The starting design was an antibody Fv set against a mostly helical face of ParE, the toxin of a type II toxin-antitoxin system from Algoriphagus. The structures and binding changes described here all came from a computational model, and none was measured.

Target sequence: MEFVWTYNASEEYIQILEYLEKKWSLRVANKFVQDVDEKLELLLTNYYTFQKVEEKKVQKFLINKHITLFYLVEGKKIVLLHFWNNSQDPNKLSL

Starting design: VH: EVQLVESGGGLVKPGGSLKLSCAASGFNIENYAMSWVRQTPEKRLEWVAMIRALTGDTYYPDSVKGRFTISRDNAKNTLYLQMSSLRSEDTAMYYCARAMRPYYFDYWGQGTLVTVSA VL: DIQMTQSPASQSASLGESVTITCLASQTIDKYLAWYQQKPGKSPQLLIYAASKLADGVPSRFSGSGSGTKFSFKISSLQAEDFVSYYCQQSYDYPLTFGGGTKLEIK

Computed backbone of the complex, before any changes:
Amino acid sequence: MEFVWTYNASEEYIQILEYLEKKWSLRVANKFVQDVDEKLELLLTNYYTFQKVEEKKVQKFLINKHITLFYLVEGKKIVLLHFWNNSQDPNKLSL
Amino acid sequence: EVQLVESGGGLVKPGGSLKLSCAASGFNIENYAMSWVRQTPEKRLEWVAMIRALTGDTYYPDSVKGRFTISRDNAKNTLYLQMSSLRSEDTAMYYCARAMRPYYFDYWGQGTLVTVSA
Amino acid sequence: DIQMTQSPASQSASLGESVTITCLASQTIDKYLAWYQQKPGKSPQLLIYAASKLADGVPSRFSGSGSGTKFSFKISSLQAEDFVSYYCQQSYDYPLTFGGGTKLEIK
Repeated sequence: MEFVWTYNASEEYIQILEYLEKKWSLRVANKFVQDVDEKLELLLTNYYTFQKVEEKKVQKFLINKHITLFYLVEGKKIVLLHFWNNSQDPNKLSL
Repeated sequence: EVQLVESGGGLVKPGGSLKLSCAASGFNIENYAMSWVRQTPEKRLEWVAMIRALTGDTYYPDSVKGRFTISRDNAKNTLYLQMSSLRSEDTAMYYCARAMRPYYFDYWGQGTLVTVSA
Repeated sequence: DIQMTQSPASQSASLGESVTITCLASQTIDKYLAWYQQKPGKSPQLLIYAASKLADGVPSRFSGSGSGTKFSFKISSLQAEDFVSYYCQQSYDYPLTFGGGTKLEIK
């Protein structure tokens, strides 16, 4: 299994990091990097442990109270679709 | 292939100014945080400037804040360091570097030498 | 500012031996530490990031460990090309800071 970062997910990830660094500090932005890494590891572990595969179905995973990750599984790839700010209008989410 | 090529170094008197350039190829600099790092004659490495990918926000240590300005021209894929009010302690090899998150430098240029001497 | 104290400043060793270089941070930096190699007349090159992760193409004889304030960098089975300089760097907070460097010399 490998992670594939879409353009939208990559850009949203960087936007969140630059926002956190400016609003708070480099240390807070680095914590977000760590949180994402830990959650991606949990996602990978869950697939190996439960051996469940819901092919091409959009799923979500809470990174923290503010940010939700949207993803899907396609073959041996976990495709990252969006890092979504939970306070945004859900009708603006394009999947 | 990622490449960074610095230019614009030279001999400058104290109080003078100099502008360094870093031509990037193999990637778009607007998608990465970019940095200048200098190495003194005593071989100490010092970070001197950062420009962020999307926002273009800039950061400097106190030793150069107010005297150095990092900038970029995305159309030319080129990073700059404008240096002013130069001091003898600014004498160093200046490296252009690409930064990853958390900020470690995965690619460096060959460096350009700046000498500040009376 | 976070100070990085790197030791030793220089080290002699023979081919095939192992060496360990240490960096101490003046406060916790979690795992936000990188190690660089610098050959004479060349720019630094990344070897290790996040304290222990090898950069692409770096031989497995290089390793890093540690978290918090104390970090170690080890070279096993020293090769001739390894007798150069090494630097640590923290990225926990601004300003980004480097250790003072270690020059590794052949005995």

Residues are numbered sequentially along each chain, not by an antibody convention. The heavy chain covered the target's acidic E18 and E21. In CDR-H2, the backbones of A53, L54 and T55 hydrogen-bonded to E18, while heavy-chain R52 and R101 formed salt bridges with E21. Tyrosines from both chains lay against target L26, and the light chain reached on to target R27 and N30. Each design made its swaps in the best design so far, called the parent.

The first design carried light-chain S91G+Y94F. Binding-wise, it was predicted to be impaired. In the parent, S91 had hydrogen-bonded through its backbone to target N30, and Y94 had bonded to E21 while resting on L26. Phenylalanine keeps the ring but lacks the hydroxyl, and glycine loosens a loop. Either could have mattered, but the variant had no reliable pose in which to check.

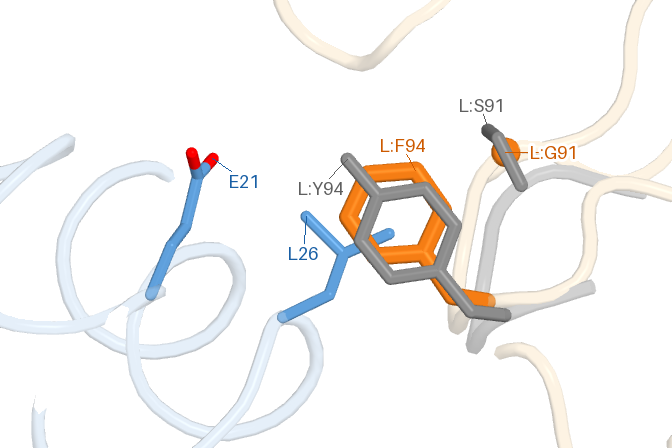
Light-chain S91G+Y94F near target E21 and L26, with old side chains in gray, new ones in orange and target residues in blue. These views use one predicted model apiece and draw its polar contacts as dashes; the discussion ignores those that don't recur across predictions.

Under heavy-chain R101L + light-chain Y94V, the modelled interaction was strongly disfavoured. R101, in CDR-H3, had lain along target L17 and paired its charge with E21. The model could not place the variant with confidence, but neither leucine nor valine can hydrogen-bond through its side chain, so E21 probably lost partners on both chains.

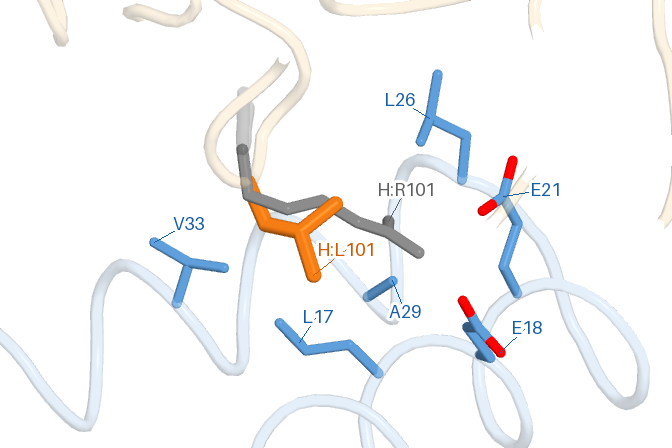
Heavy-chain R101L among target L17, E18, E21 and L26.

Heavy-chain L54E + light-chain L96I was computed to be unfavorable for binding. L54 had nestled against target I14 and Q15, whereas L96 only grazed L26. No dependable pose emerged. A plausible cost was replacing a hydrophobic contact with a negative charge close to target E11 and E18.

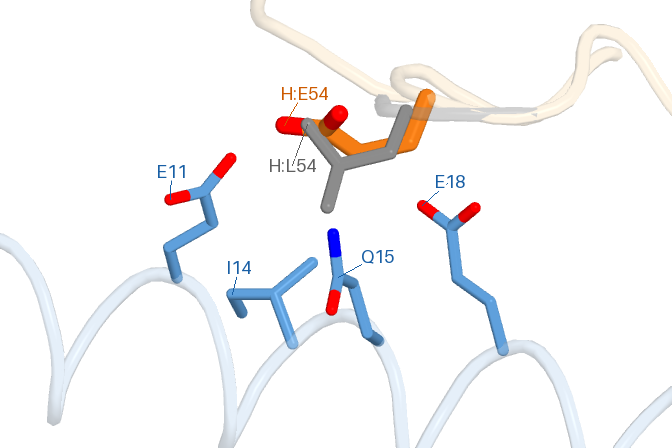
Heavy-chain L54E beside target E11, I14, Q15 and E18.

Introducing heavy-chain A53I+Y59H + light-chain D93V decreased the predicted affinity. A53 had bonded to target E18 through its backbone, Y59 had no lasting contact, and D93 brushed L26 and R27. With the new pose uncertain, these modest contacts did not explain the loss.

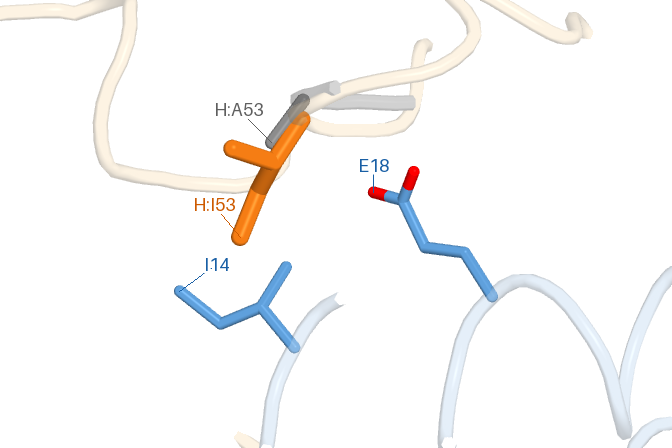
Heavy-chain A53I next to target I14 and E18.

On the next prediction, heavy-chain T55K+Y59R+P102G would make binding much weaker. T55 had held target E18 with both backbone and hydroxyl, and P102 had skimmed N30 and V33. Lysine might seem a natural partner for glutamate, but it cannot reproduce threonine's short-range bond, and glycine may have slackened CDR-H3. The variant's placement was too doubtful to test either idea.

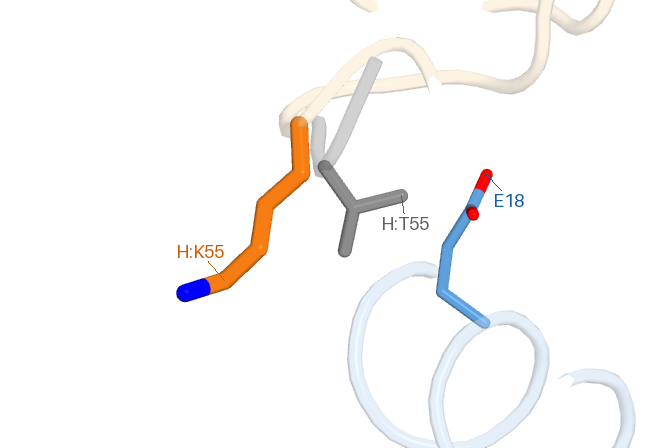
Heavy-chain T55K at target E18.

With light-chain Y94P+L96Y, the binder was expected to associate far less readily than the parent, and it found no convincing pose. Proline could offer neither the hydroxyl that Y94 had directed at target E21 nor the broad ring it had laid on L26. A tyrosine at 96 evidently did not make up for it.

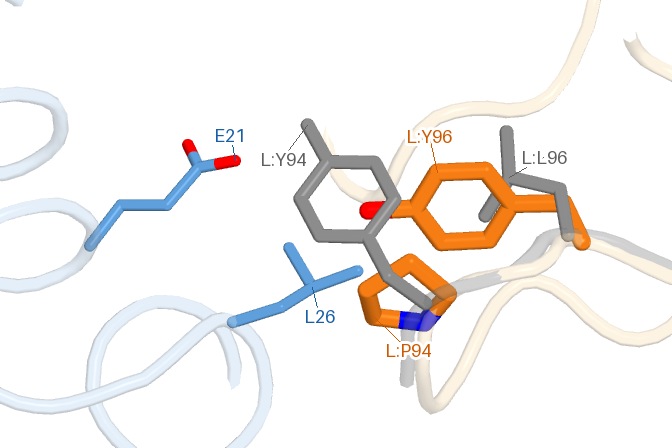
Light-chain Y94P+L96Y laid onto the parent's pose, with target E21 and L26.

The heavy-chain D57R+Y103G variant was severely impaired in predicted binding. D57 had formed a salt bridge with target K22, and Y103 had bonded to E21 and covered L26. The new contacts could not be established, but arginine would presumably face a like charge, and glycine would leave a gap where the ring had been.

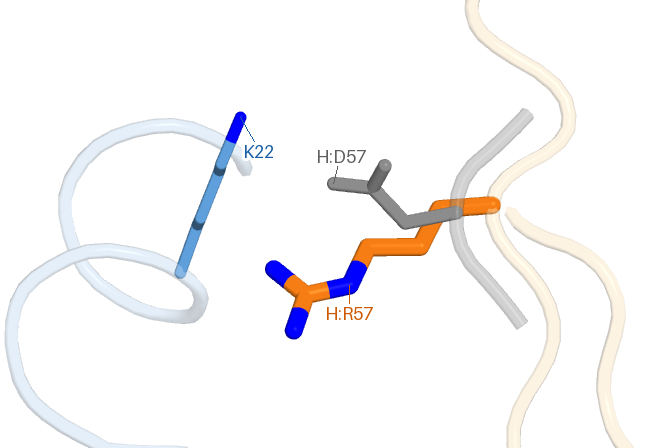
Heavy-chain D57R opposite target K22.

Under heavy-chain R52A+Y103Q, interaction with the target was predicted to be favoured, and this design became the parent. A52 still touched target E18 but gave up the arginine's salt bridge with E21. Q103 kept the tyrosine's hydrogen bond to E21 and its contact with L26. Nearby, heavy-chain Y59 settled against E21 and K22 and bonded to the K22 backbone, while D57 lost its salt bridge. Trimming the long arginine may have made room for Y59, although neither swap was tried alone. A design could thus shed salt bridges and still come out ahead.

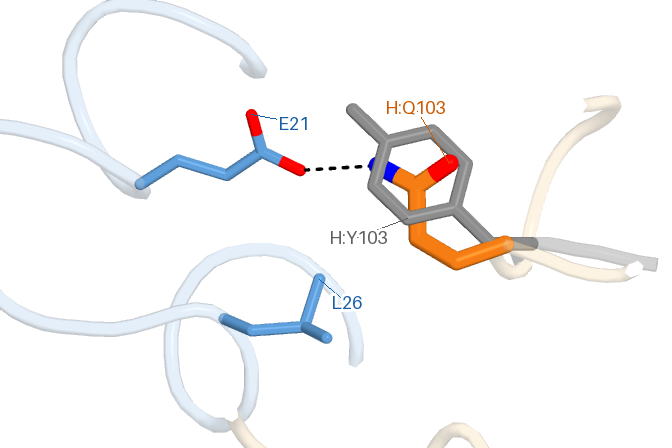
Heavy-chain Y103Q against target E21 and L26.

Heavy-chain P102V + light-chain Y94L was highly unfavorable for modelled binding. In this parent, P102 lay at the fringe of target N30 and Y94 rested on L26. Leucine is also hydrophobic, yet the complex could not be posed reliably, which suggested that the tyrosine's shape, the proline's hold on its loop, or both were needed.

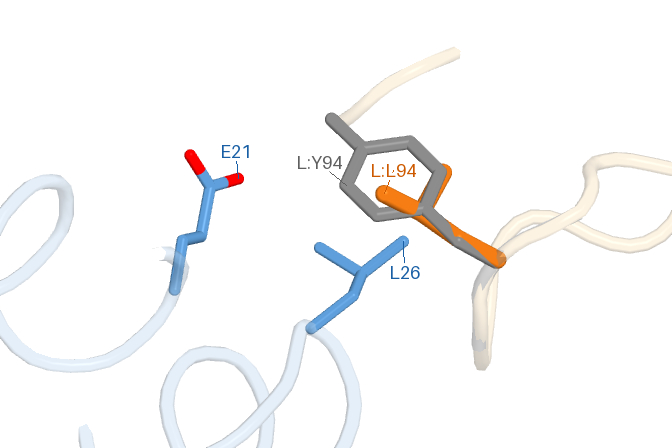
Light-chain Y94L superposed on the parent's pose, near target E21 and L26.

Introducing heavy-chain L54A+Y59E + light-chain Y92R sharply decreased the computed affinity and left the pose unresolved. Each swap had a possible cost. Alanine would withdraw much of the bulk that L54 set against target I14, Q15 and E18. Glutamate at 59 would bring negative charge to E21, and arginine at 92 would bring positive charge to R27, where the tyrosine had leaned.

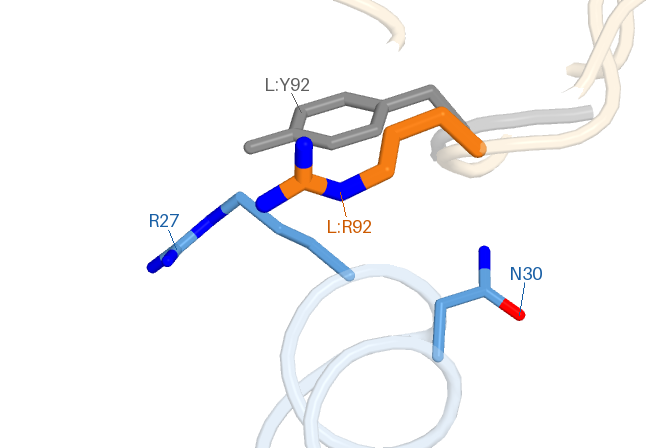
Light-chain Y92R overlaid on the parent's pose, beside target R27 and N30.

Light-chain S91L+D93F would, by prediction, make binding much weaker. S91 had bonded through its backbone to target N30, and D93 now lay against R27 and bonded to the L26 backbone. No trustworthy pose was obtained. Large hydrophobic side chains may have crowded a stretch of CDR-L3 that relied on close polar contacts.

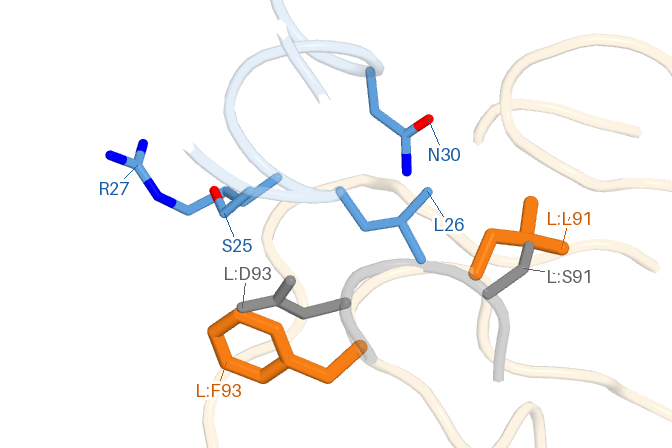
Light-chain S91L+D93F alongside target S25, L26, R27 and N30.

The design with heavy-chain A53T+Y59L + light-chain D93S was modelled as associating far less readily. Its pose was unclear, so only the old contacts offered clues. Leucine could not repeat the hydrogen bond from Y59 to the target K22 backbone, and serine removed a negative charge beside R27. Threonine, like the earlier isoleucine, also put a branch next to the backbone at 53, which bonded to E18.

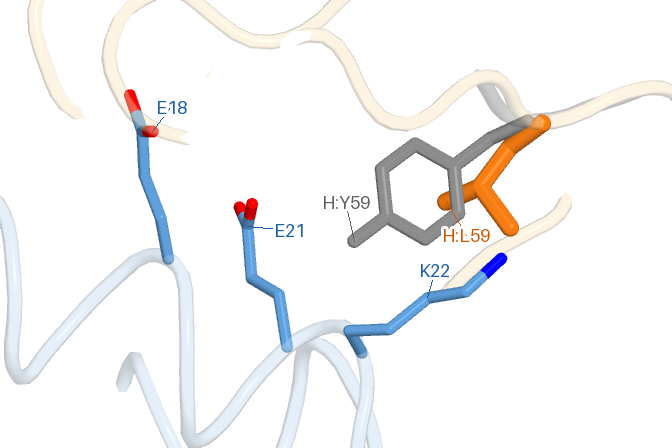
Heavy-chain Y59L placed on the parent's pose, with target E18, E21 and K22.

Light-chain Y32F+Y92D improved predicted binding and was carried forward. F32, in CDR-L1, stayed against target N30, though without the tyrosine's hydrogen bond. D92 kept the backbone-to-backbone bond with R27 and added a salt bridge to it, but no longer bonded to N30. Heavy-chain Y59 also let go of K22, and light-chain D93 lost its bond to L26. The new charge pair seemed the likeliest gain, consistent with the poor showing of the design with arginine at 92, but the two swaps were not separated.

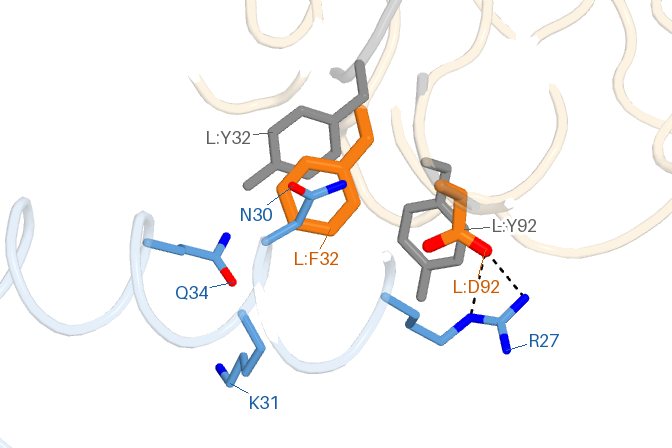
Light-chain Y32F+Y92D facing target R27, N30, K31 and Q34.

Under heavy-chain A53K+L54I + light-chain D30N, the computed interaction was favoured, making this the new parent. K53 kept the backbone bond to target E18 and reached out to form a salt bridge with E11. I54 preserved the leucine's contacts with I14, Q15 and E18. Light-chain N30 rested on target Q34 and hydrogen-bonded to it, where aspartate had scarcely made contact. Elsewhere in the light chain, K31 paired with target D37, F32 met V33, and D92 regained the bond to target N30. The gain probably came from extending the interface at both ends while keeping its centre.

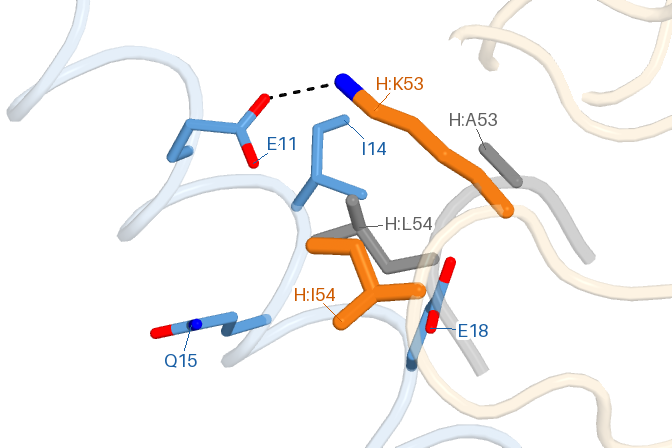
Heavy-chain A53K+L54I along target E11, I14, Q15 and E18.

Heavy-chain N28S+M100Q+Y104W was roughly neutral for predicted binding, so the parent stayed. None of these positions, in CDR-H1 and CDR-H3, held a steady contact with the target before or after. Belonging to a CDR did not make a residue part of the interface.

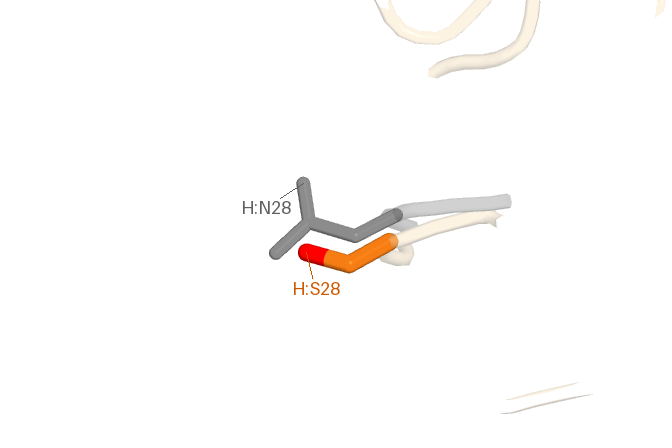
Heavy-chain N28S, with no target residue close enough to be drawn.

Introducing heavy-chain A52G+R101Y + light-chain D93N decreased the expected affinity. G52 nearly lost touch with target E18. Y101 still lay on L17, but offered E21 a neutral hydrogen bond in place of a salt bridge. N93 stayed against R27 without the aspartate's bond to its backbone. Light-chain Q27 gained a bond to target R27, but packing thinned at E18 and Q34. Similar contacts with less charge complementarity apparently did not suffice, and the swaps were dropped.

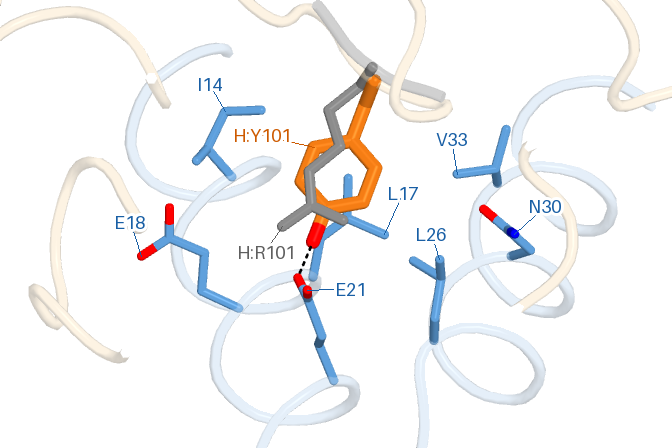
Heavy-chain R101Y among target I14, L17, E18, E21 and L26.

According to the model, heavy-chain E30K+M100Q would make binding little different. Neither position engaged the target steadily in either form, which probably explained why even a charge reversal went unnoticed. The parent was retained.

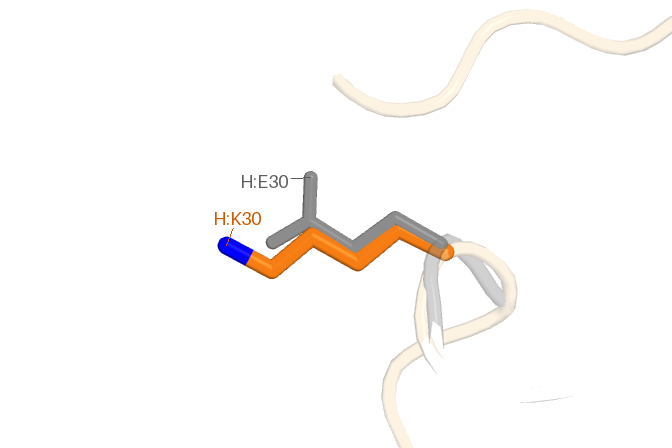
Heavy-chain E30K, with no target residue near enough to show.

With heavy-chain A52P+Y59R, the binder was predicted to associate about as readily as the parent, and did not replace it. P52 touched target E18 as alanine had, and R59 traded the tyrosine's packing on E21 for a bond to its backbone. Heavy-chain Q103 gained a bond to E21, but D57 came close to that like charge, T55 lost its side-chain bond to E18, and light-chain D92 and D93 lost bonds to the R27 backbone. Gains and losses seemed to cancel.

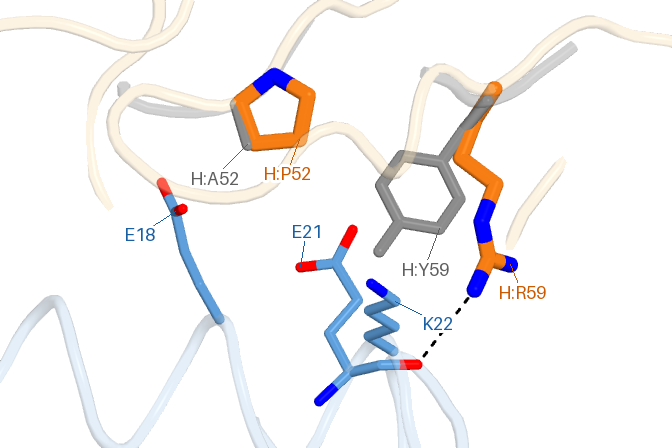
Heavy-chain A52P+Y59R near target E18, E21 and K22.

The best design overall therefore combined heavy-chain R52A+A53K+L54I+Y103Q with light-chain D30N+Y32F+Y92D. Its predicted binding was far better than that of the starting design, and its interface was modelled with confidence.

Final design: VH: EVQLVESGGGLVKPGGSLKLSCAASGFNIENYAMSWVRQTPEKRLEWVAMIAKITGDTYYPDSVKGRFTISRDNAKNTLYLQMSSLRSEDTAMYYCARAMRPQYFDYWGQGTLVTVSA VL: DIQMTQSPASQSASLGESVTITCLASQTINKFLAWYQQKPGKSPQLLIYAASKLADGVPSRFSGSGSGTKFSFKISSLQAEDFVSYYCQQSDDYPLTFGGGTKLEIK

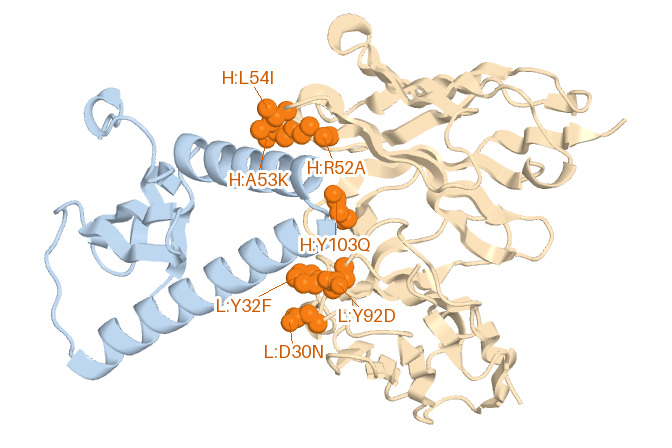
The whole final complex, with the target in pale blue, the binder in pale orange and side chains that differ from the start as orange spheres.

Since swaps always came in groups, the preferences at single positions remained inferences. On the heavy chain, the predictions favored a compact residue at 52, lysine at 53 for target E11, a sizeable aliphatic side chain at 54 for I14 and Q15, and threonine at 55, with the loop's backbone gripping E18. Around target L17, E21 and L26, they favored heavy-chain R101, P102 and Q103 together with light-chain Y94. Elsewhere on the light chain, they favored a small serine at 91, aspartates at 92 and 93 beside target R27, and N30, K31 and F32 along the target's N30, V33, Q34 and D37.

The predictions argued against placing like charges next to the target's glutamates or R27, cutting contact residues down to glycine, and putting bulky hydrophobic groups at light-chain 91 and 93. Every design that replaced heavy-chain R101 or P102, or light-chain S91, D93 or Y94, fared worse. The modelled gains came from keeping those residues while refitting the centre and adding complementary charges and polar contacts toward the edges.